Changes to an antibody Fv modelled against Thalassobacter glyoxalase

The starting design is an antibody Fv that sits on a glyoxalase from Thalassobacter, using its three heavy-chain CDR loops and light-chain CDR3. Every structure and every verdict on binding here comes from computation, not measurement.

Target: MTFIPGTILWTELMTSDPHAAAAYYNRTAGWTVEEVDMGTGPYHVARIGDTMVAGIMGMPEGMEDVEPYWLSYIGVQDVDATAAEAEAAGATIIQPPFEVQGVGRMTILKDPFGAQIAYMTPSG

Starting design: VH: EVQLVESGGGLVQPGGSLRLSCAASEFNILDYFMSWVRQAPGKGLEWVSVIINFRGTNYADSVKGRFTISRDSSKNTLYLQMNSLRAEDTAVYYCARAKGVGFLLYWGQGTLVTVSS VL: DIQMTQPPSPLFASVGDRVTITCRASQSVSDNLAWYQQKPGKAPKLLIYKASNLESGVPSRFSGSGSETEFTLTISSLQPDDFATYYCQQGKKATYTFGQGTKVEIK

Backbone model:
């Protein structure tokens, strides 16, 4: 896998109104946003030219009352090892490492400072 | 110029396996939606699978559980692992790069897979 | 999956004819529809994306219209190079289903 470990590989917005958010970021950031359904409902892919820059999606099921938020994914070589090191360093595991077919293996946690972040080991 | 070159097609018996490769040049496959599309001899186009960097994969119902799309970014190469092959999988298999999320702008030349006893 | 239905092949036409090919989706795809041209032994070529946008390098005699479930590809004045098979394809769901194709043949 050719990525630079430690870099942010993807970021996505969870929001109650993905269509309105797409229009907002088109106006403010120049994003061209296209909708696709990957089998779990609509997902919005933002681009500048041919470069994919971010995702936008609706609030996950069961999280309709949660404030909209961004989630970034830091690429790492071994997400299981990273999750263990992060927990030892004071992070709270929200979602232990899990596989997403065709994407990679990822974990979601709250860092010791209260911010939510994901780590992933991309597949391939 | 953008190029996609498929390889790995051939004759295989029913129940067998085959791995197709698609070597990409002039772009990084991690940055685009990449698909496999097949066409049985004398028939129409059938989308097979898509992979989106860091977003997931999807498959046509006719191949779910038997085919796996993957990539090796160090070789800038897309793969289709085909298991439990059936006669109806006989087709020319095209690799394609999307314009945006799903409209296929760049296509390879195709590689023929024949499933026959 | 979203089924895409095109008219039966072949569609017979003469050079100079206005040719229309329809495509119906089994459910709304908004404007997420593409048209492709394919000639024997060749990979398909993208003509129209997002229902009505002409891809770069495609002659202006090609146009697309429609939305939701009903779409039309129009060739305003058929040229000899336009005898080919045409496919519609939906891009709303990442199952990207194609229509069965419509072959335009010389009358």
């Amino acid at each position: 896998m050719t990525f630079i470990p430690g870099t942010i590989l993807w970021t996505e917005l969870m929001t109650s109104d993905p269509h309105a958010a797409a229009a907002y970021y088109n106006r403010t950031a120049g994003w061209t946003v296209e909708e696709v359904d990957m089998g779990t409902g609509p997902y919005h892919v933002a681009r500048i030219g041919d470069t994919m820059v971010a995702g936008i999606m609706g609030m996950p099921e069961g999280m309709e009352d949660v404030e909209p938020y961004w989630l970034s994914y830091i690429g790492v070589q071994d997400v299981d090892a990273t999750a263990a090191e992060a927990e030892a360093a004071g992070a709270t595991i929200i979602q232990p490492p899990f596989e997403v077919q065709g994407v990679g293996r990822m974990t979601i946690l709250k860092d010791p400072f209260g911010a939510q972040i994901a780590y992933m080991t991309p597949s391939g | 110029e953008v190029q996609l070159v498929e390889s790995g097609g051939g004759l295989v018996q029913p129940g067998g396996s085959l791995r197709l490769s698609c070597a990409a040049s002039e772009f990084n496959i991690l940055d685009y939606f990449m698909s496999w599309v097949r066409q049985a001899p004398g028939k129409g186009l059938e989308w097979v699978s898509v992979i989106i960097n860091f977003r997931g994969t999807n498959y046509a119902d006719s191949v779910k559980g038997r085919f796996t799309i993957s990539r090796d970014s160090s070789k800038n190469t897309l793969y289709l692992q085909m298991n439990s092959l059936r006669a109806e999988d006989t087709a020319v298999y095209y690799c394609a790069r999307a314009k945006g999320v799903g409209f296929l702008l760049y296509w390879g030349q195709g590689t023929l897979v024949t499933v026959s006893s | 999956d979203i089924q895409m239905t095109q008219p039966p092949s072949p569609l017979f036409a003469s050079v100079g004819d206005r040719v229309t090919i329809t495509c119906r989706a089994s459910q709304s795809v908004s404007d997420n529809l593409a048209w492709y041209q394919q000639k024997p032994g060749k990979a398909p070529k993208l003509l129209i994306y997002k229902a009505s946008n002409l891809e770069s390098g495609v002659p202006s005699r090609f146009s697309g219209s429609g939305s939701e479930t009903e779409f039309t590809l129009t060739i305003s004045s058929l040229q000899p190079d336009d005898f080919a098979t045409y496919y519609c394809q939906q891009g709303k769901k990442a199952t990207y289903t194609f229509g069965q194709g419509t072959k335009v043949e010389i009358k």

Binder residues carry H: or L: for the heavy or light chain, numbered sequentially along each, and target residues have no prefix. H:Phe33 and H:Val101 rest on the target's strand residues Val36 and Val45. H:Phe54 lies against Leu9, Met120 and Pro122, while H:Arg55 forms a salt bridge with Glu12. The backbones of L:Lys92 and L:Ala94 hydrogen-bond to that of Asp37.

1. Is L:Ala94 to Leu a predicted improvement over the starting design? No, it is a large step backward. The CDR3 alanine pairs with the Asp37 backbone and touches Met38, whereas the leucine variant cannot be placed reliably on the target. Backbones this close may leave little room for a bigger side chain.

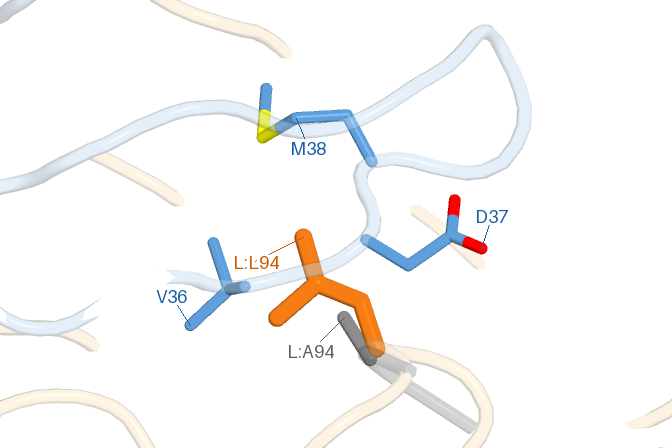
L:Ala94 to Leu near Val36, Asp37 and Met38, with the old side chain gray, the new one orange and the target's residues blue. Only one of the repeated predictions is pictured each time, with dashes for its possible hydrogen bonds; a bond that most other predictions lack is treated as absent in the text.

2. True or false: with H:Tyr32 to Arg, predicted binding falls below that of the starting design. False; it is about the same. The CDR1 tyrosine lies against Asp50, and arginine keeps that contact while adding a hydrogen bond to its backbone. No salt bridge forms despite the opposite charges, and the tyrosine stays.

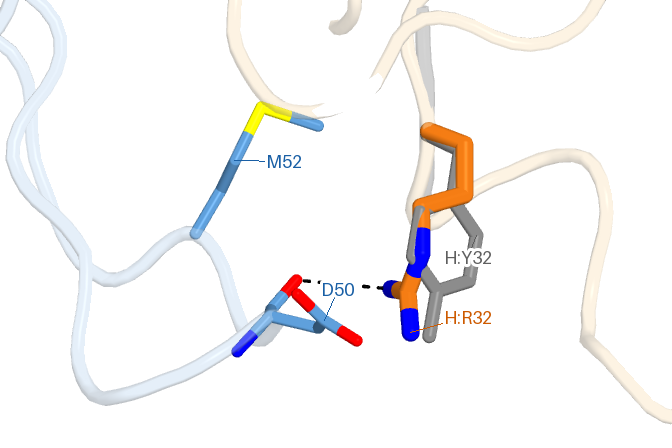
H:Tyr32 to Arg beside Asp50 and Met52.

3. Would ordering H:Leu30 to Met with L:Ala94 to Pro give me a better predicted binder? No, a worse one. H:Leu30, in CDR1, only grazes Thr2 and Met52, and the variant has no dependable pose. Proline lacks a backbone NH and could disrupt the pairing with Asp37, though either change may be responsible.

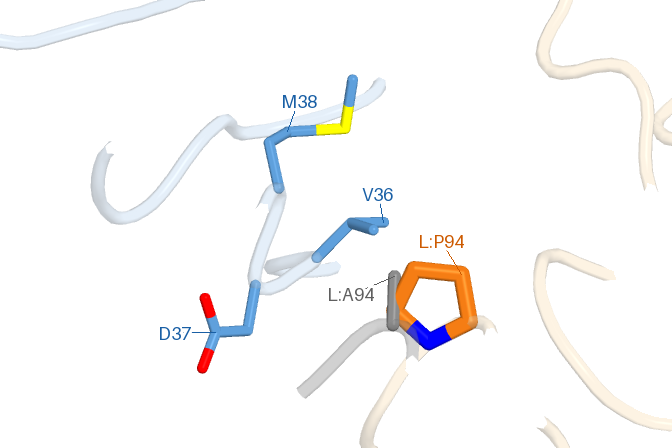
L:Ala94 to Pro beside Val36, Asp37 and Met38.

4. Could H:Leu30 to Ile, H:Thr57 to Ile and H:Gly100 to Thr weaken the modelled interaction? Yes, they likely weaken it greatly. H:Thr57 in CDR2 rests on Gly102, while H:Gly100 in CDR3 brushes Glu34 and Arg47. The variant's placement is uncertain. A branched side chain replacing glycine might strain the loop, but no change is tested alone.

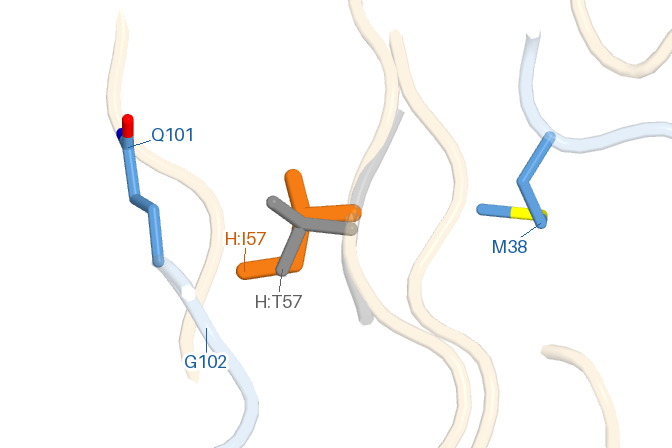
H:Thr57 to Ile near Met38, Gln101 and Gly102.

5. Does H:Asn53 to Phe hurt predicted binding? No, it helps a great deal. The CDR2 asparagine has no lasting contact, whereas the ring packs against Leu9 and Trp10. H:Phe54 trades Leu9 and Met120 for Tyr43 and Val45, and H:Val50 replaces H:Ile52 against Met38. Covering more hydrophobic surface probably explains the gain, and this becomes the best design so far.

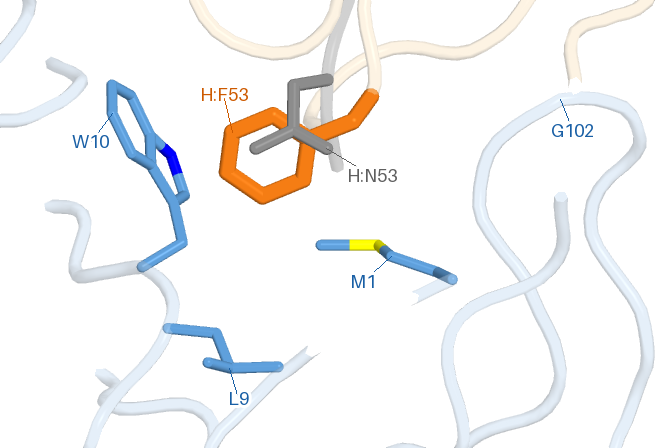
H:Asn53 to Phe among Met1, Leu9, Trp10 and Gly102.

6. Is H:Asn58 to Asp with H:Tyr59 to Trp an improvement over the best design so far? No, it is predicted to be far worse. At the end of CDR2, aspartate gives up faint contacts with Met38 and Gly39, and tryptophan skims Gln101 just as tyrosine does. The cost may be indirect, since H:Phe33 leaves Met52 and H:Phe54 leaves Tyr43 and Val45.

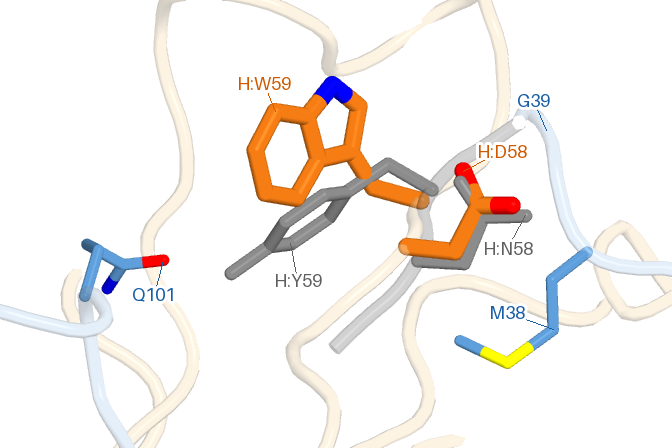
H:Asn58 to Asp and H:Tyr59 to Trp near Met38, Gly39 and Gln101.

7. True or false: with H:Phe54 to Tyr and H:Gly56 to Leu, the Fv is expected to bind less well. True, much less well. The phenylalanine sits among Trp10, Tyr43, Val45 and Met52, and the glycine lightly touches Met38 and the Gln101 loop. No convincing pose emerges for the variant. Either a hydroxyl in hydrophobic surroundings or added bulk in CDR2 could be the cause.

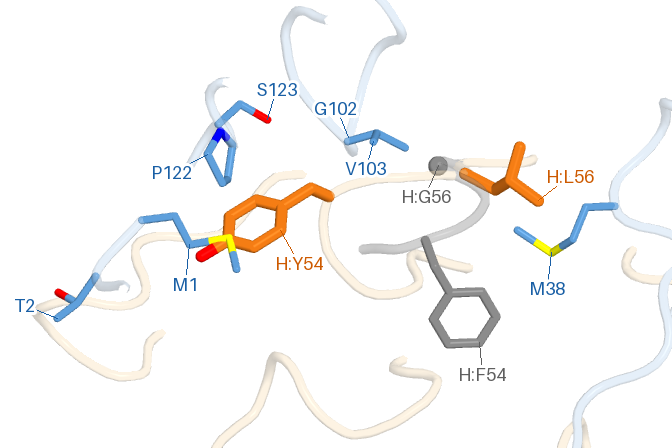
H:Phe54 to Tyr and H:Gly56 to Leu, overlaid on the earlier design's pose, near Met1, Met38, Val103 and Pro122.

8. Would ordering H:Ile52 to Pro, H:Tyr59 to Arg and L:Lys92 to Asn give me a better predicted binder? No, a far worse one. Proline gains packing on Met38, but arginine drops the slight Gln101 contact and asparagine loses the backbone bond to Asp37. H:Phe54 also leaves Tyr43, Val45 and Met52. These losses plausibly outweigh the new contacts.

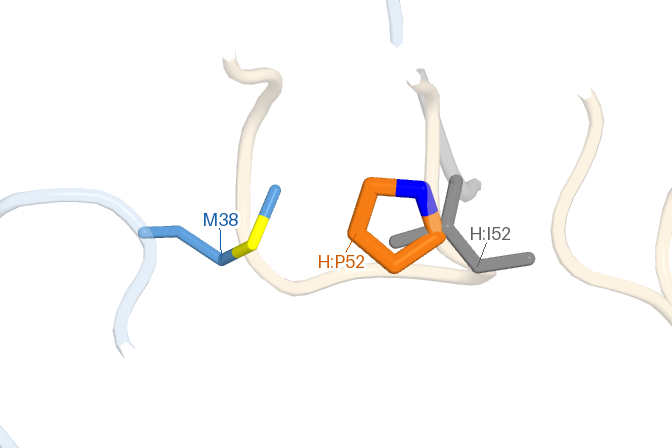
H:Ile52 to Pro beside Met38.

9. Could H:Phe53 to Glu, H:Arg55 to Pro and L:Lys92 to Tyr weaken the modelled interaction? Yes, severely, and the variant has no trustworthy pose. Glutamate replaces the ring on Leu9 and Trp10 with a charge. Proline removes an arginine that lies on Met38 and Tyr43 and hydrogen-bonds to Thr40, while tyrosine alters a residue paired with Asp37. Any of these could contribute.

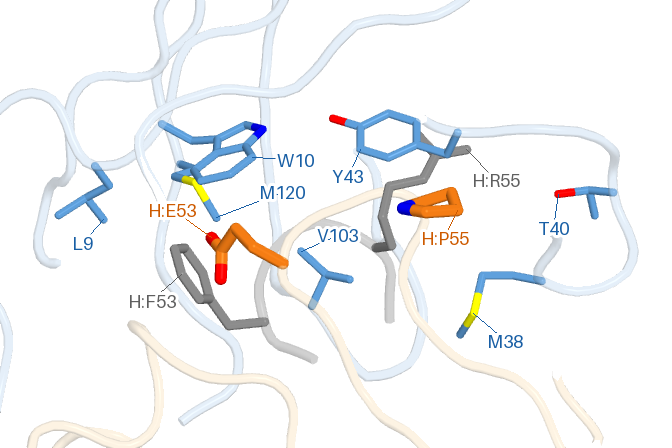
H:Arg55 to Pro and H:Phe53 to Glu near Leu9, Trp10, Met38, Thr40 and Tyr43.

10. Do H:Leu30 to Lys, H:Ile51 to Glu and H:Gly100 to Phe hurt predicted binding? Yes, badly. Charges replace hydrophobic residues resting on Met1 and Gly102, and a large ring replaces the glycine beside Glu34, Arg47 and Met52. Lost packing or crowding is plausible, but the complex is too uncertain to tell which.

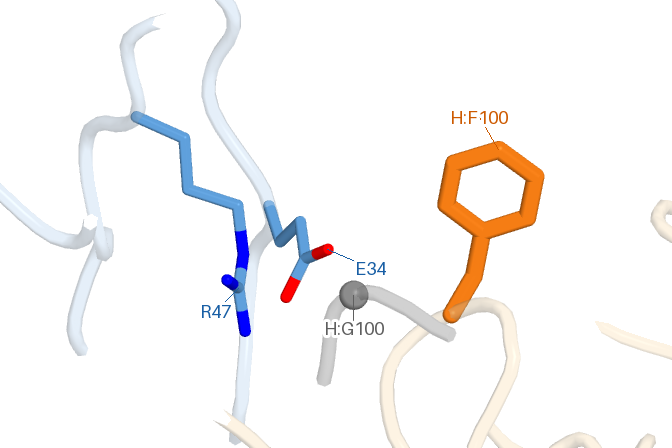
H:Gly100 to Phe near Glu34 and Arg47.

11. Is the variant with H:Leu30 to Ser, H:Ile51 to Leu and H:Gly56 to Ser a predicted improvement? No, it is a major setback. H:Ser30 loses Met1, H:Leu51 keeps Gly102, and H:Ser56 still only grazes the target. H:Phe54 moves from Tyr43 and Val45 to Leu9, suggesting a shift of CDR2, though these contacts hardly explain so large a drop.

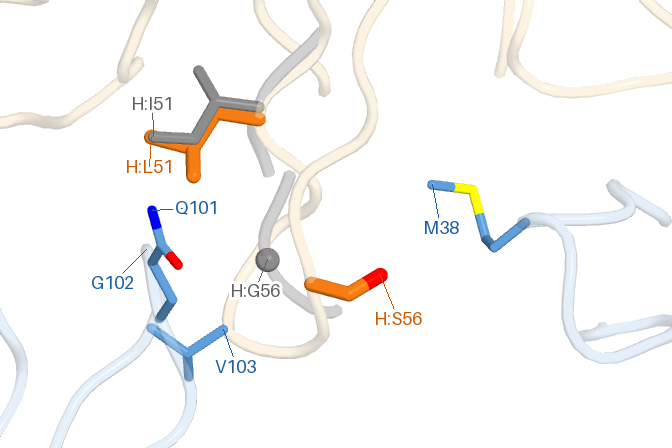
H:Gly56 to Ser and H:Ile51 to Leu near Met38, Gln101, Gly102 and Val103.

12. True or false: with H:Arg55 to Ile, H:Val101 to Glu and L:Gly91 to Ala, predicted binding declines. False; it improves. Isoleucine gives up the Thr40 hydrogen bond but keeps Met38 and Tyr43 and adds Val45, a patch that plausibly suits a nonpolar side chain. Glutamate keeps the backbone bond to Glu34 while losing Val36 and Val45, and alanine makes no lasting contact. Elsewhere, H:Asp31 gains a backbone bond to Arg47 and H:Tyr32 hydrogen-bonds to Asp50. The three changes cannot be credited separately, and all carry forward.

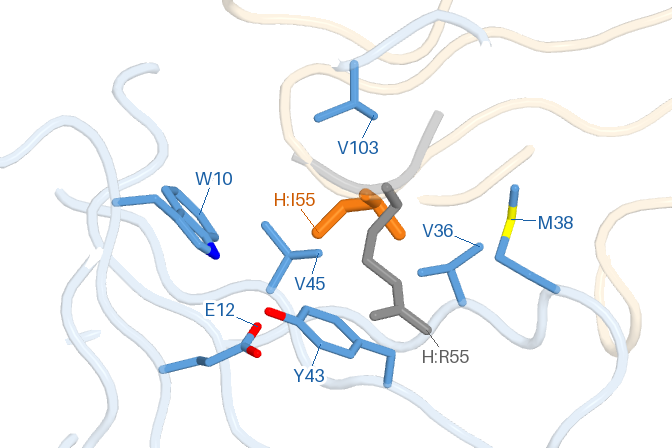
H:Arg55 to Ile among Val36, Met38, Tyr43 and Val45.

13. Would ordering H:Tyr32 to Asn with L:Asn32 to Lys give me a better predicted binder than I have now? Yes, a better one. H:Asn32 surrenders the Asp50 contacts and only brushes Arg47 and Met52, but H:Asp31 gains Thr51 and a hydrogen bond to the Met52 backbone, and H:Phe33 regains Val45. In light-chain CDR1, lysine reaches Glu35 where asparagine had no regular partner. Closer seating of heavy-chain CDR1, favorable charge or both may help, and both changes are kept.

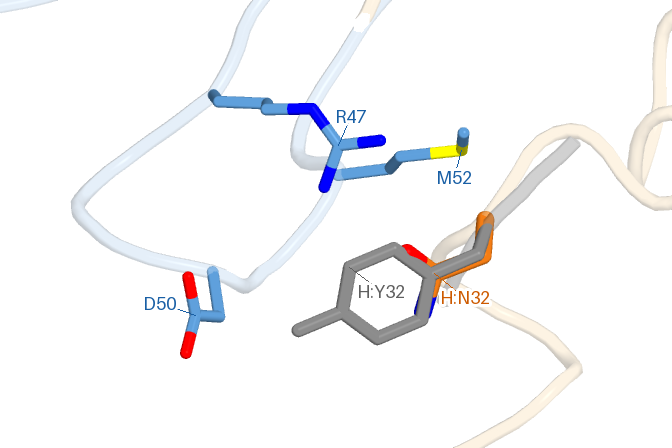
H:Tyr32 to Asn near Arg47, Asp50 and Met52.

14. Could H:Asn32 to Pro weaken the modelled interaction? Yes, it likely weakens it sharply. The residue's own contacts are faint before and after, but H:Asp31 loses its bond to Arg47, H:Phe33 leaves Val45, and a salt bridge from L:Lys92 to Glu35 disappears. Since tyrosine, arginine and asparagine are all tolerated here, proline's constrained backbone probably distorts the loop.

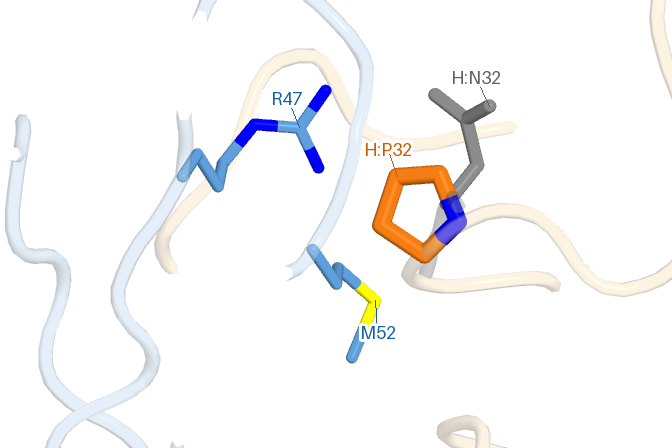
H:Asn32 to Pro beside Arg47 and Met52.

15. Do H:Phe53 to Trp and H:Gly56 to Ser hurt predicted binding? Yes, they do. H:Phe53 by now rests on Met1, and tryptophan extends this to Trp10, Met52, Val103 and Met120. Serine adds a hydrogen bond to the Gln101 backbone, while the framework residue H:Ile69 loses its bond to Gln101. The richer contacts do not explain the decline, though strain in CDR2 is possible.

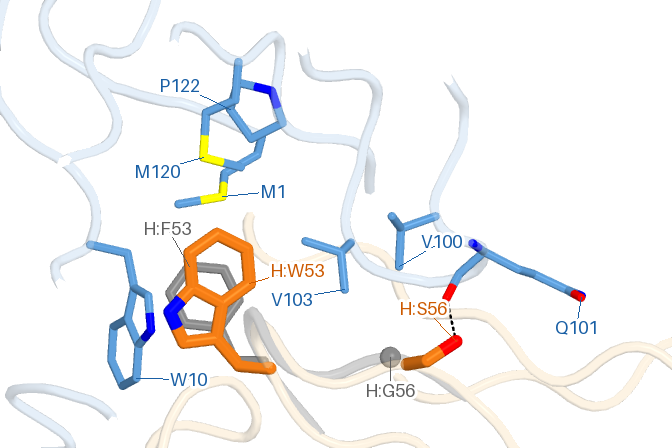
H:Phe53 to Trp and H:Gly56 to Ser near Met1, Trp10, Gln101, Val103 and Met120.

The best design overall is variant 13, which combines H:Tyr32 to Asn, H:Asn53 to Phe, H:Arg55 to Ile, H:Val101 to Glu, L:Asn32 to Lys and L:Gly91 to Ala. It is predicted to bind far better than the start, with a confidently modelled interface.

Final design: VH: EVQLVESGGGLVQPGGSLRLSCAASEFNILDNFMSWVRQAPGKGLEWVSVIIFFIGTNYADSVKGRFTISRDSSKNTLYLQMNSLRAEDTAVYYCARAKGEGFLLYWGQGTLVTVSS VL: DIQMTQPPSPLFASVGDRVTITCRASQSVSDKLAWYQQKPGKAPKLLIYKASNLESGVPSRFSGSGSETEFTLTISSLQPDDFATYYCQQAKKATYTFGQGTKVEIK

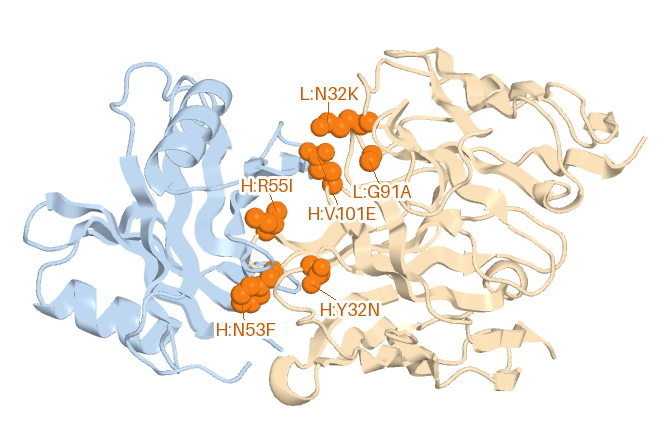
The final complex, with the target pale blue, the binder pale orange and side chains that differ from the start as orange spheres.

The predictions favor a hydrophobic center: H:Phe33 on Val36, Val45 and Met52, H:Phe53 on Met1, H:Phe54 on Leu9, Trp10 and Met120, and H:Ile55 on Met38, Tyr43 and Val45. Phenylalanine at H:53 is the only gain traced to a single change.

Around that center they favor backbone hydrogen bonds, from H:Asp31 to Arg47, H:Glu101 to Glu34 and L:Ala94 to Asp37. Lysines at L:32 and L:92 meet the acidic Glu35, and the polar H:Thr57 and H:Tyr59 hydrogen-bond to Gln101.

The clearest things to avoid are leucine at L:94, where a small side chain seems to fit, and proline at H:32. Every variant replacing H:Leu30, H:Gly56 or H:Gly100 also fares worse, although always alongside other changes, so keeping those residues is a precaution. Extra contacts alone do not ensure better predicted binding.